The target is an HPr domain-containing protein from Fictibacillus.

Target sequence: MKVIAKKPIYSKNAGQFVQFTSRFEEPVYVKKGEKTADGKSLLGLIALSIQPGQEIEITSSADLSGLQNQLFQSDLFENAE

Starting minibinder sequence: SDEEEEEAILAFIAEVAEMAAGLGMTEEEIEDDADRYLDRLADQSGGSERVRRKMRRIKRRAKKIIREVMAAAAAEEEES

In silico complex, binder last:
Amino acid sequence: MKVIAKKPIYSKNAGQFVQFTSRFEEPVYVKKGEKTADGKSLLGLIALSIQPGQEIEITSSADLSGLQNQLFQSDLFENAE
Amino acid sequence: SDEEEEEAILAFIAEVAEMAAGLGMTEEEIEDDADRYLDRLADQSGGSERVRRKMRRIKRRAKKIIREVMAAAAAEEEES
């Protein structure tokens, strides 16, 4: 799943992102450019330095449609495609 | 240098630990997050004996920093 950030993923926004991803038992990964982080890790996400307008890819063996809806409804991300 | 990289990693962990405490994360949650983050960094660096030894040292220092951050956060709450 590819999405574009609408807000900096830092502080409260990063915490909210982790709340959404932590509901999955399956691993969730986030990629920005060449860097990949654990999508359930606050440190990992902040280390990616995701800024508004930047594209990330979120991958998992889980169905991520529910996560996608939460990210859009919270106004953290928008559709990349 | 290795020393500059280690200090940069620890400064980053300290900054995020302060943020995490403000978000209501427990000391254990922050330590677990840091342990997983550092394990991933070690894996991305090839996992040599030198890298593993460096990461064990960084993990010990990070736990101390996280404990200090949590103690400072608790003291500030008591004053408010």

All structures here are computer models, and every effect on binding is predicted from them rather than measured.

The first design puts leucine in place of the binder's Asp33 and arginine in place of Tyr37. This variant is predicted to bind far less strongly than the starting sequence, which serves as the baseline. Both positions lie on helix 2. Asp33 hydrogen-bonds to the target's Ser41 and the backbone of its Leu42 and Leu43, while Tyr37 covers target Leu43, Gly44 and Ala47. Leucine cannot make those bonds and arginine brings charge to a nonpolar patch, which may explain why no reliable complex emerges.

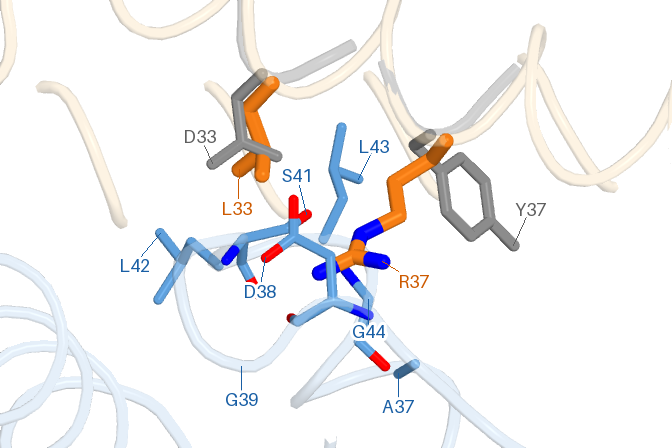
Leucine at 33 and arginine at 37, overlaid on the baseline pose near target Ser41, Leu42 and Leu43, with old side chains gray, new ones orange and target residues blue. Here and below, any dashes link polar atoms that lie close in one sampled model; a bond that most other predictions lack is treated as absent in the text.

In silico, asparagine in place of Asp33 with lysine in place of Arg40 should sharply lower affinity. Arg40, also on helix 2, rests against target Tyr29 and Ala37 and hydrogen-bonds to the backbone of target Thr36. Both changes are conservative, yet the binder cannot be placed with confidence. The aspartate's charge or the arginine's broad, flat tip may matter.

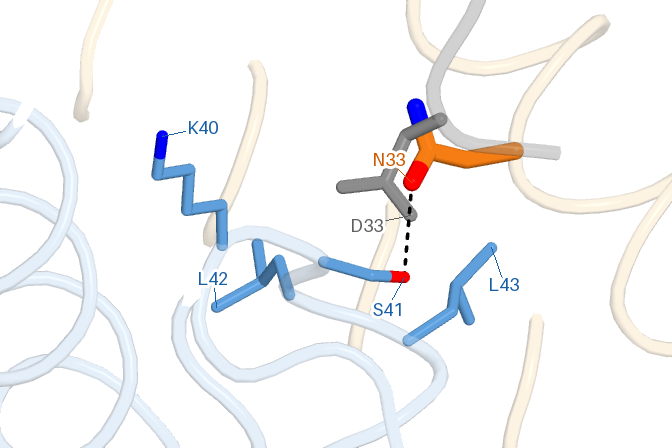
Asparagine in place of Asp33, beside target Lys40, Ser41, Leu42 and Leu43.

Modeling suggests that glutamine in place of Tyr37 with aspartate in place of Arg40 greatly loosens binding versus the baseline. No dependable pose results. Plausibly, target Leu43 loses its aromatic cover, and the new aspartate is repelled by target Asp38.

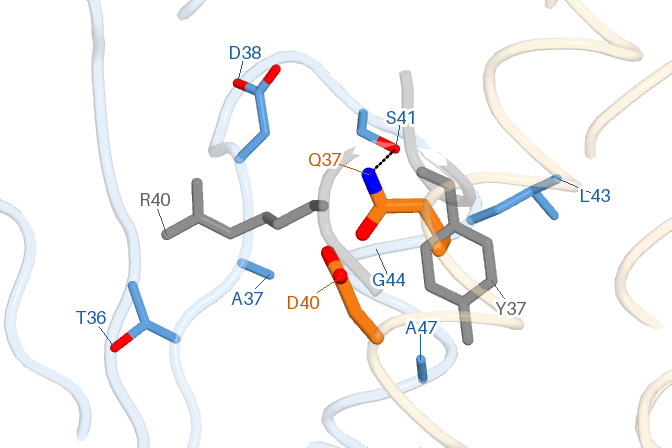
Glutamine at 37 and aspartate at 40, with target Thr36, Ala37, Asp38 and Leu43.

With aspartate in place of Phe12, isoleucine in place of Glu15 and glutamate in place of Leu23, predicted affinity falls steeply. On the baseline's helix 1, Phe12 lies against target Leu43, Ile46 and Ala47, Glu15 hydrogen-bonds to target Tyr10, and Leu23 meets target Ser11 and Lys12. The variant's placement is uncertain, but a carboxylate facing the nonpolar patch is a likely liability.

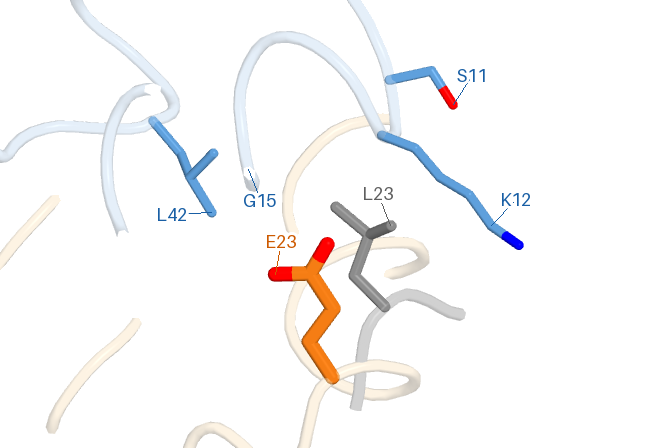
Glutamate in place of Leu23, near target Ser11, Lys12 and Gly15.

Consider histidine in place of Met19 and leucine in place of Tyr37. Relative to the baseline, computed affinity is much lower. Met19, on helix 1, reaches across target Tyr10, Ser11 and Ile46. A rigid, polar ring may follow that surface poorly, and leucine may cover less than tyrosine, though there is no trustworthy complex to confirm either idea.

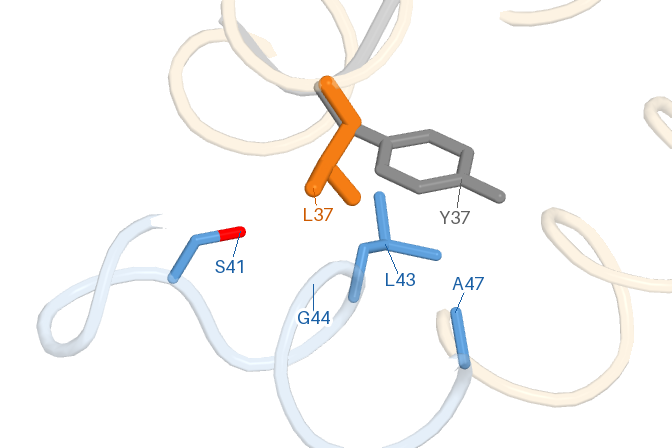
Leucine in place of Tyr37, overlaid on the baseline pose beside target Leu43, Gly44 and Ala47.

The design with phenylalanine in place of Val16, leucine in place of Met19 and lysine in place of Arg40 is expected to bind much less strongly. Val16, on helix 1, nestles among target Leu42, Leu43 and Ile46. A ring could overfill that space, but the binding mode is unresolved and any of the changes could be responsible.

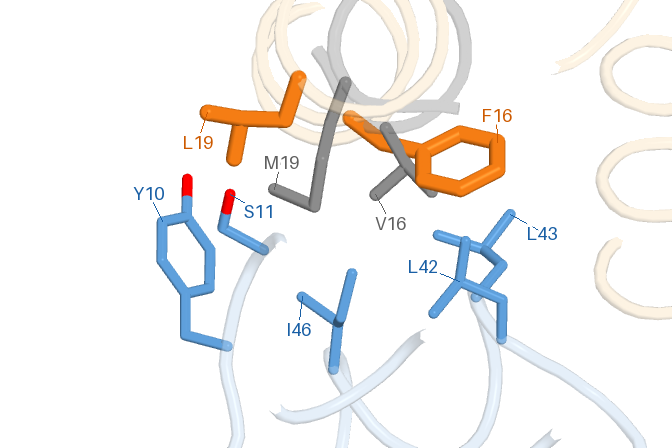
Phenylalanine at 16 and leucine at 19, with target Tyr10, Leu42, Leu43 and Ile46.

In silico, phenylalanine in place of Glu15, lysine in place of Leu23 and alanine in place of Asp33 should cut affinity severely. The model finds no convincing arrangement. The side chains that hydrogen-bond to target Tyr10 and the Ser41 region are gone, and the new lysine may be repelled by target Lys12.

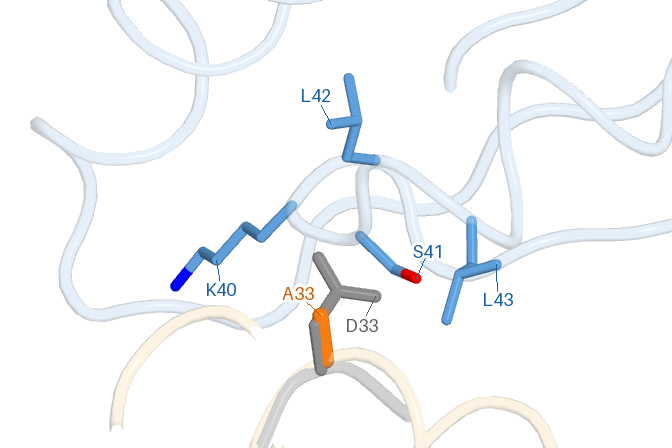
Alanine in place of Asp33, overlaid on the baseline pose near target Ser41, Leu42 and Leu43.

Modeling suggests that isoleucine in place of Val16, glutamine in place of Leu23 and tryptophan in place of Asp33 loosen binding drastically. Asp33 appears to cap the target helix that begins at Leu42, where exposed backbone amides suit a small hydrogen-bond acceptor. Tryptophan cannot fill that role, which may be one reason this design lacks a settled pose.

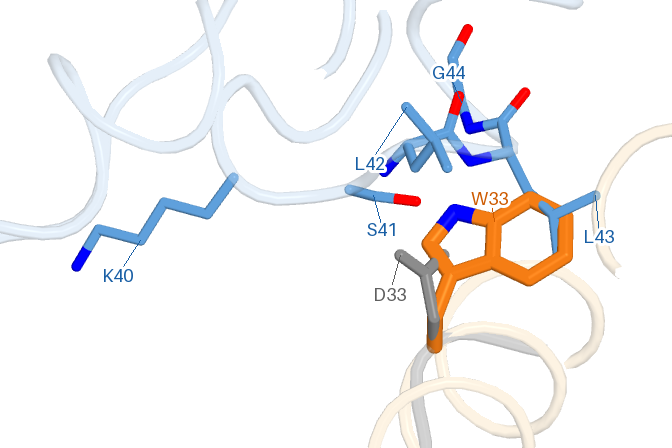
Tryptophan in place of Asp33, overlaid on the baseline pose against target Lys40 through Gly44.

With methionine in place of Phe12, leucine in place of Met19 and methionine in place of Leu23, expected affinity goes far down. The binder still docks, but positions 12 and 19 both lose target Ile46, and position 23 trades target Ser11 and Lys12 for Gly15. Helix 2 also loses some packing against target Leu42, Gly44 and Ala37. Hydrophobicity alone seems insufficient without matching shape.

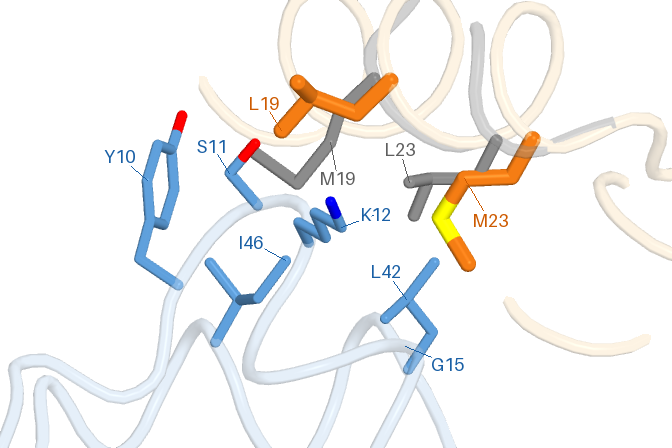
Leucine at 19 and methionine at 23, with target Tyr10, Ser11, Lys12, Gly15 and Ile46.

Consider methionine in place of Glu15 and tyrosine in place of Arg40. Predicted affinity is lower than the baseline's. Met15 only grazes target Tyr10, and the hydrogen bond there disappears. Tyr40 keeps the backbone bond to target Thr36 and lies against Thr36 and Ala37, but leaves Tyr29. The binder's Asp33 also loses packing with target Leu43. Either change could account for the decline.

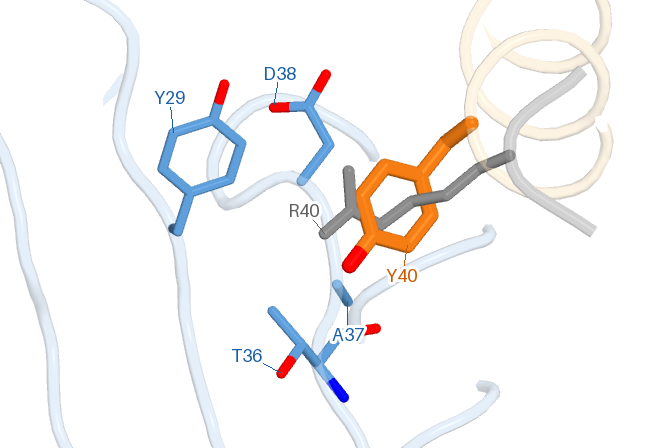
Tyrosine in place of Arg40, with target Tyr29, Thr36, Ala37 and Asp38.

The design with phenylalanine in place of both Val16 and Met19 is predicted to bind far more weakly. These neighbors on helix 1 share target Ile46 in the baseline. Two rings may crowd that spot, consistent with the absence of a credible docked structure.

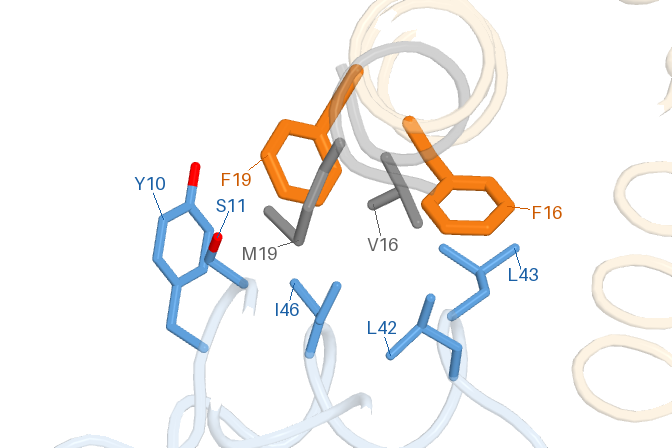
Phenylalanines at 16 and 19, near target Tyr10, Leu42, Leu43 and Ile46.

In silico, tyrosine in place of Phe12 with lysine in place of Val16 should greatly reduce affinity. Lysine would bury a charge among target Leu42, Leu43 and Ile46, a likely cost. With no firm pose, the effect of the tyrosine's hydroxyl stays unknown.

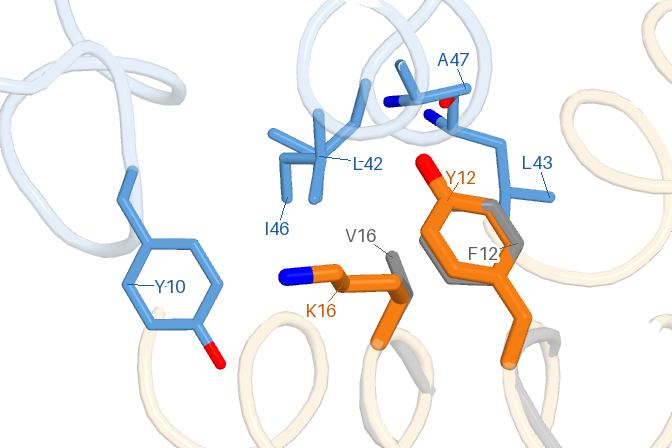
Tyrosine at 12 and lysine at 16, overlaid on the baseline pose by target Leu42, Leu43, Ile46 and Ala47.

The modeled complex suggests that lysine in place of Ala14, phenylalanine in place of Arg40 and alanine in place of Glu77 tighten binding. Phe40 gives up the arginine's hydrogen bond but spreads over target Tyr29, Thr36, Ala37 and Asp38, a strand surface that may suit a flat ring. The binder's Arg36 gains contact with target Lys40. Meanwhile, Asp33 loses its bond to target Ser41 and its packing with Leu43, and Tyr37 loses target Ala47. Positions 14, on helix 1, and 77, on helix 3, make no lasting target contact, so Phe40 is a plausible contributor, though it is not tested alone. All three changes carry forward as the new baseline.

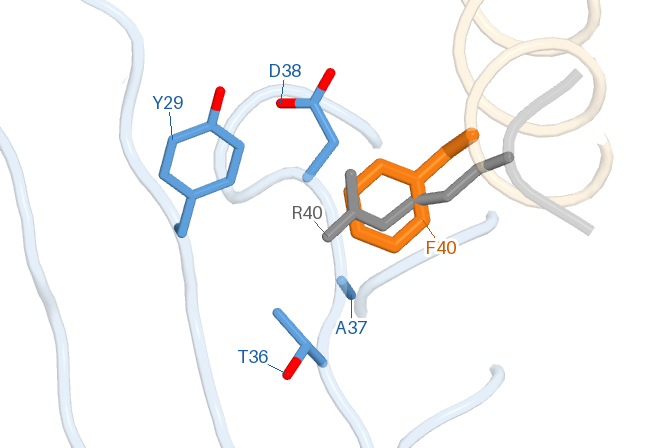
Phenylalanine in place of Arg40, with target Tyr29, Thr36, Ala37 and Asp38.

With leucine in place of Phe12, glutamine in place of Met19 and leucine in place of Tyr37, computed affinity drops far below the new baseline. Both aromatic rings touching target Leu43 are removed, and a polar amide would face target Ile46. Thinner nonpolar cover may be why the model cannot seat this binder reliably.

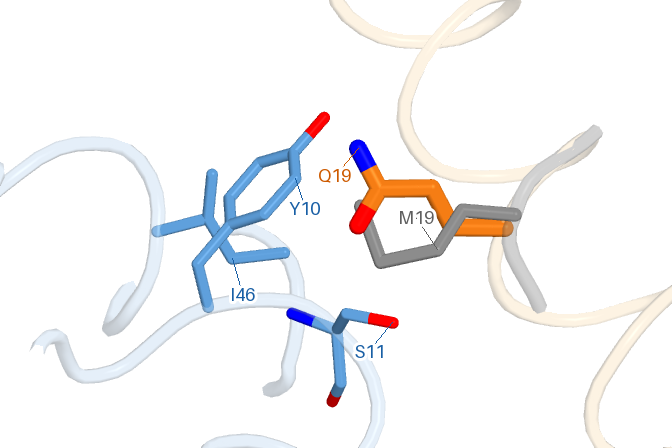
Glutamine in place of Met19, overlaid on the baseline pose near target Tyr10, Ser11 and Ile46.

Consider tyrosine in place of Val16, glutamate in place of Leu23 and tyrosine in place of Gln44. Expected affinity is heavily reduced. In the baseline, Gln44 on helix 2 hydrogen-bonds to the backbone of target Thr36. Losing that bond, crowding position 16 and adding charge at 23 are all possible causes, since the variant's contacts cannot be established.

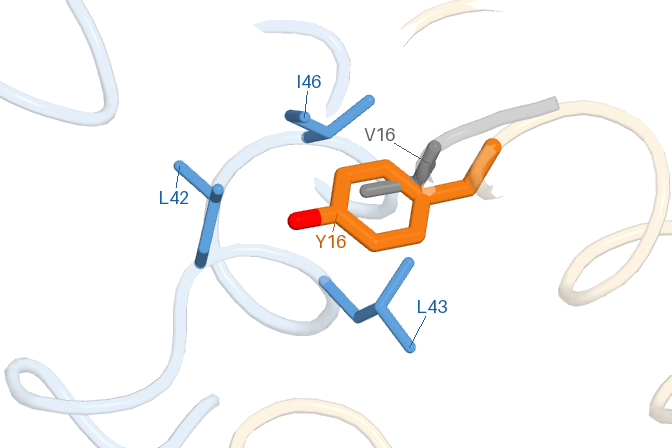
Tyrosine in place of Val16, beside target Leu42, Leu43 and Ile46.

The design with isoleucine in place of Val16 and methionine in place of Phe40 is predicted to bind less strongly. Ile16 touches the same target residues as valine. Met40 keeps target Tyr29, Thr36 and Ala37 but misses Asp38, while the binder's Asp33 regains its bond to target Ser41. The missing ring or the extra bulk at 16 may outweigh that bond, and neither change is kept.

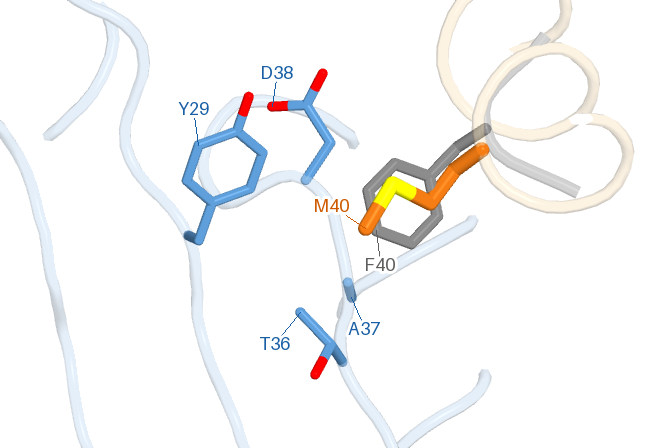
Methionine in place of Phe40, with target Tyr29, Thr36, Ala37 and Asp38.

In silico, histidine in place of Phe12 with glutamine in place of Ser80 should raise affinity. His12 preserves the ring's contacts with target Leu43, Ile46 and Ala47 and adds a hydrogen bond to the Leu43 backbone. The binder's Met19 also gains target Leu42. Position 80, at the chain's end, has no persistent contact before or after, so the new bond is a reasonable but unproven explanation. Both changes are kept.

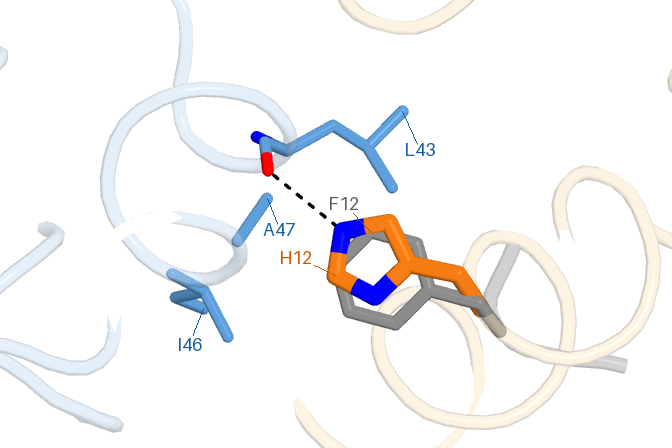
Histidine in place of Phe12, with target Leu43, Ile46 and Ala47.

That design is the best overall, carrying His12, Lys14, Phe40, Ala77 and Gln80, and is predicted to bind far more strongly than the start.

Final sequence: SDEEEEEAILAHIKEVAEMAAGLGMTEEEIEDDADRYLDFLADQSGGSERVRRKMRRIKRRAKKIIREVMAAAAAEAEEQ

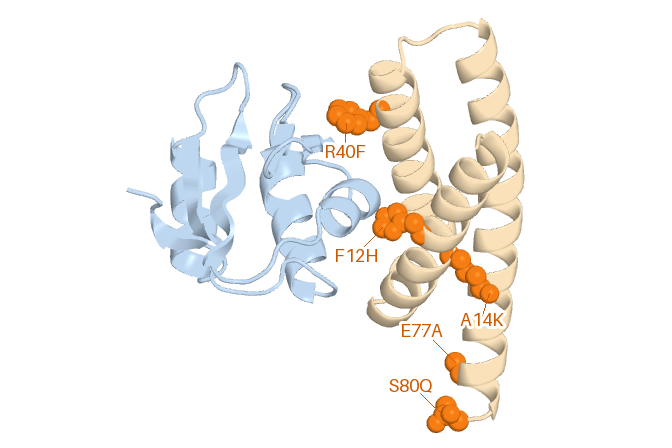
The final complex, with the target pale blue, the binder pale orange and side chains that differ from the start as orange spheres.

The predictions favor a binder that closely covers the target's Leu42, Leu43, Ile46 and Ala47 and hydrogen-bonds to the nearby backbone. On binder helix 1, that means a ring at 12, preferably histidine, isoleucine at 13, a compact valine at 16 and a flexible methionine at 19. Glu15 and Leu23 hold the target's loop from Tyr10 to Lys12. On helix 2, they favor aspartate at 33 against the start of the target helix, Arg36 in a salt bridge with target Asp38, tyrosine at 37 over target Leu43, phenylalanine at 40 across the strands, and Gln44 bonded to the backbone of target Thr36.

They disfavor replacing Asp33 or Tyr37, adding bulk or charge at 16, putting an acid at 12 or 40, and exchanging Glu15, Met19 or Leu23. Every change is made alongside others, so these preferences are firmer for the combinations than for any single position.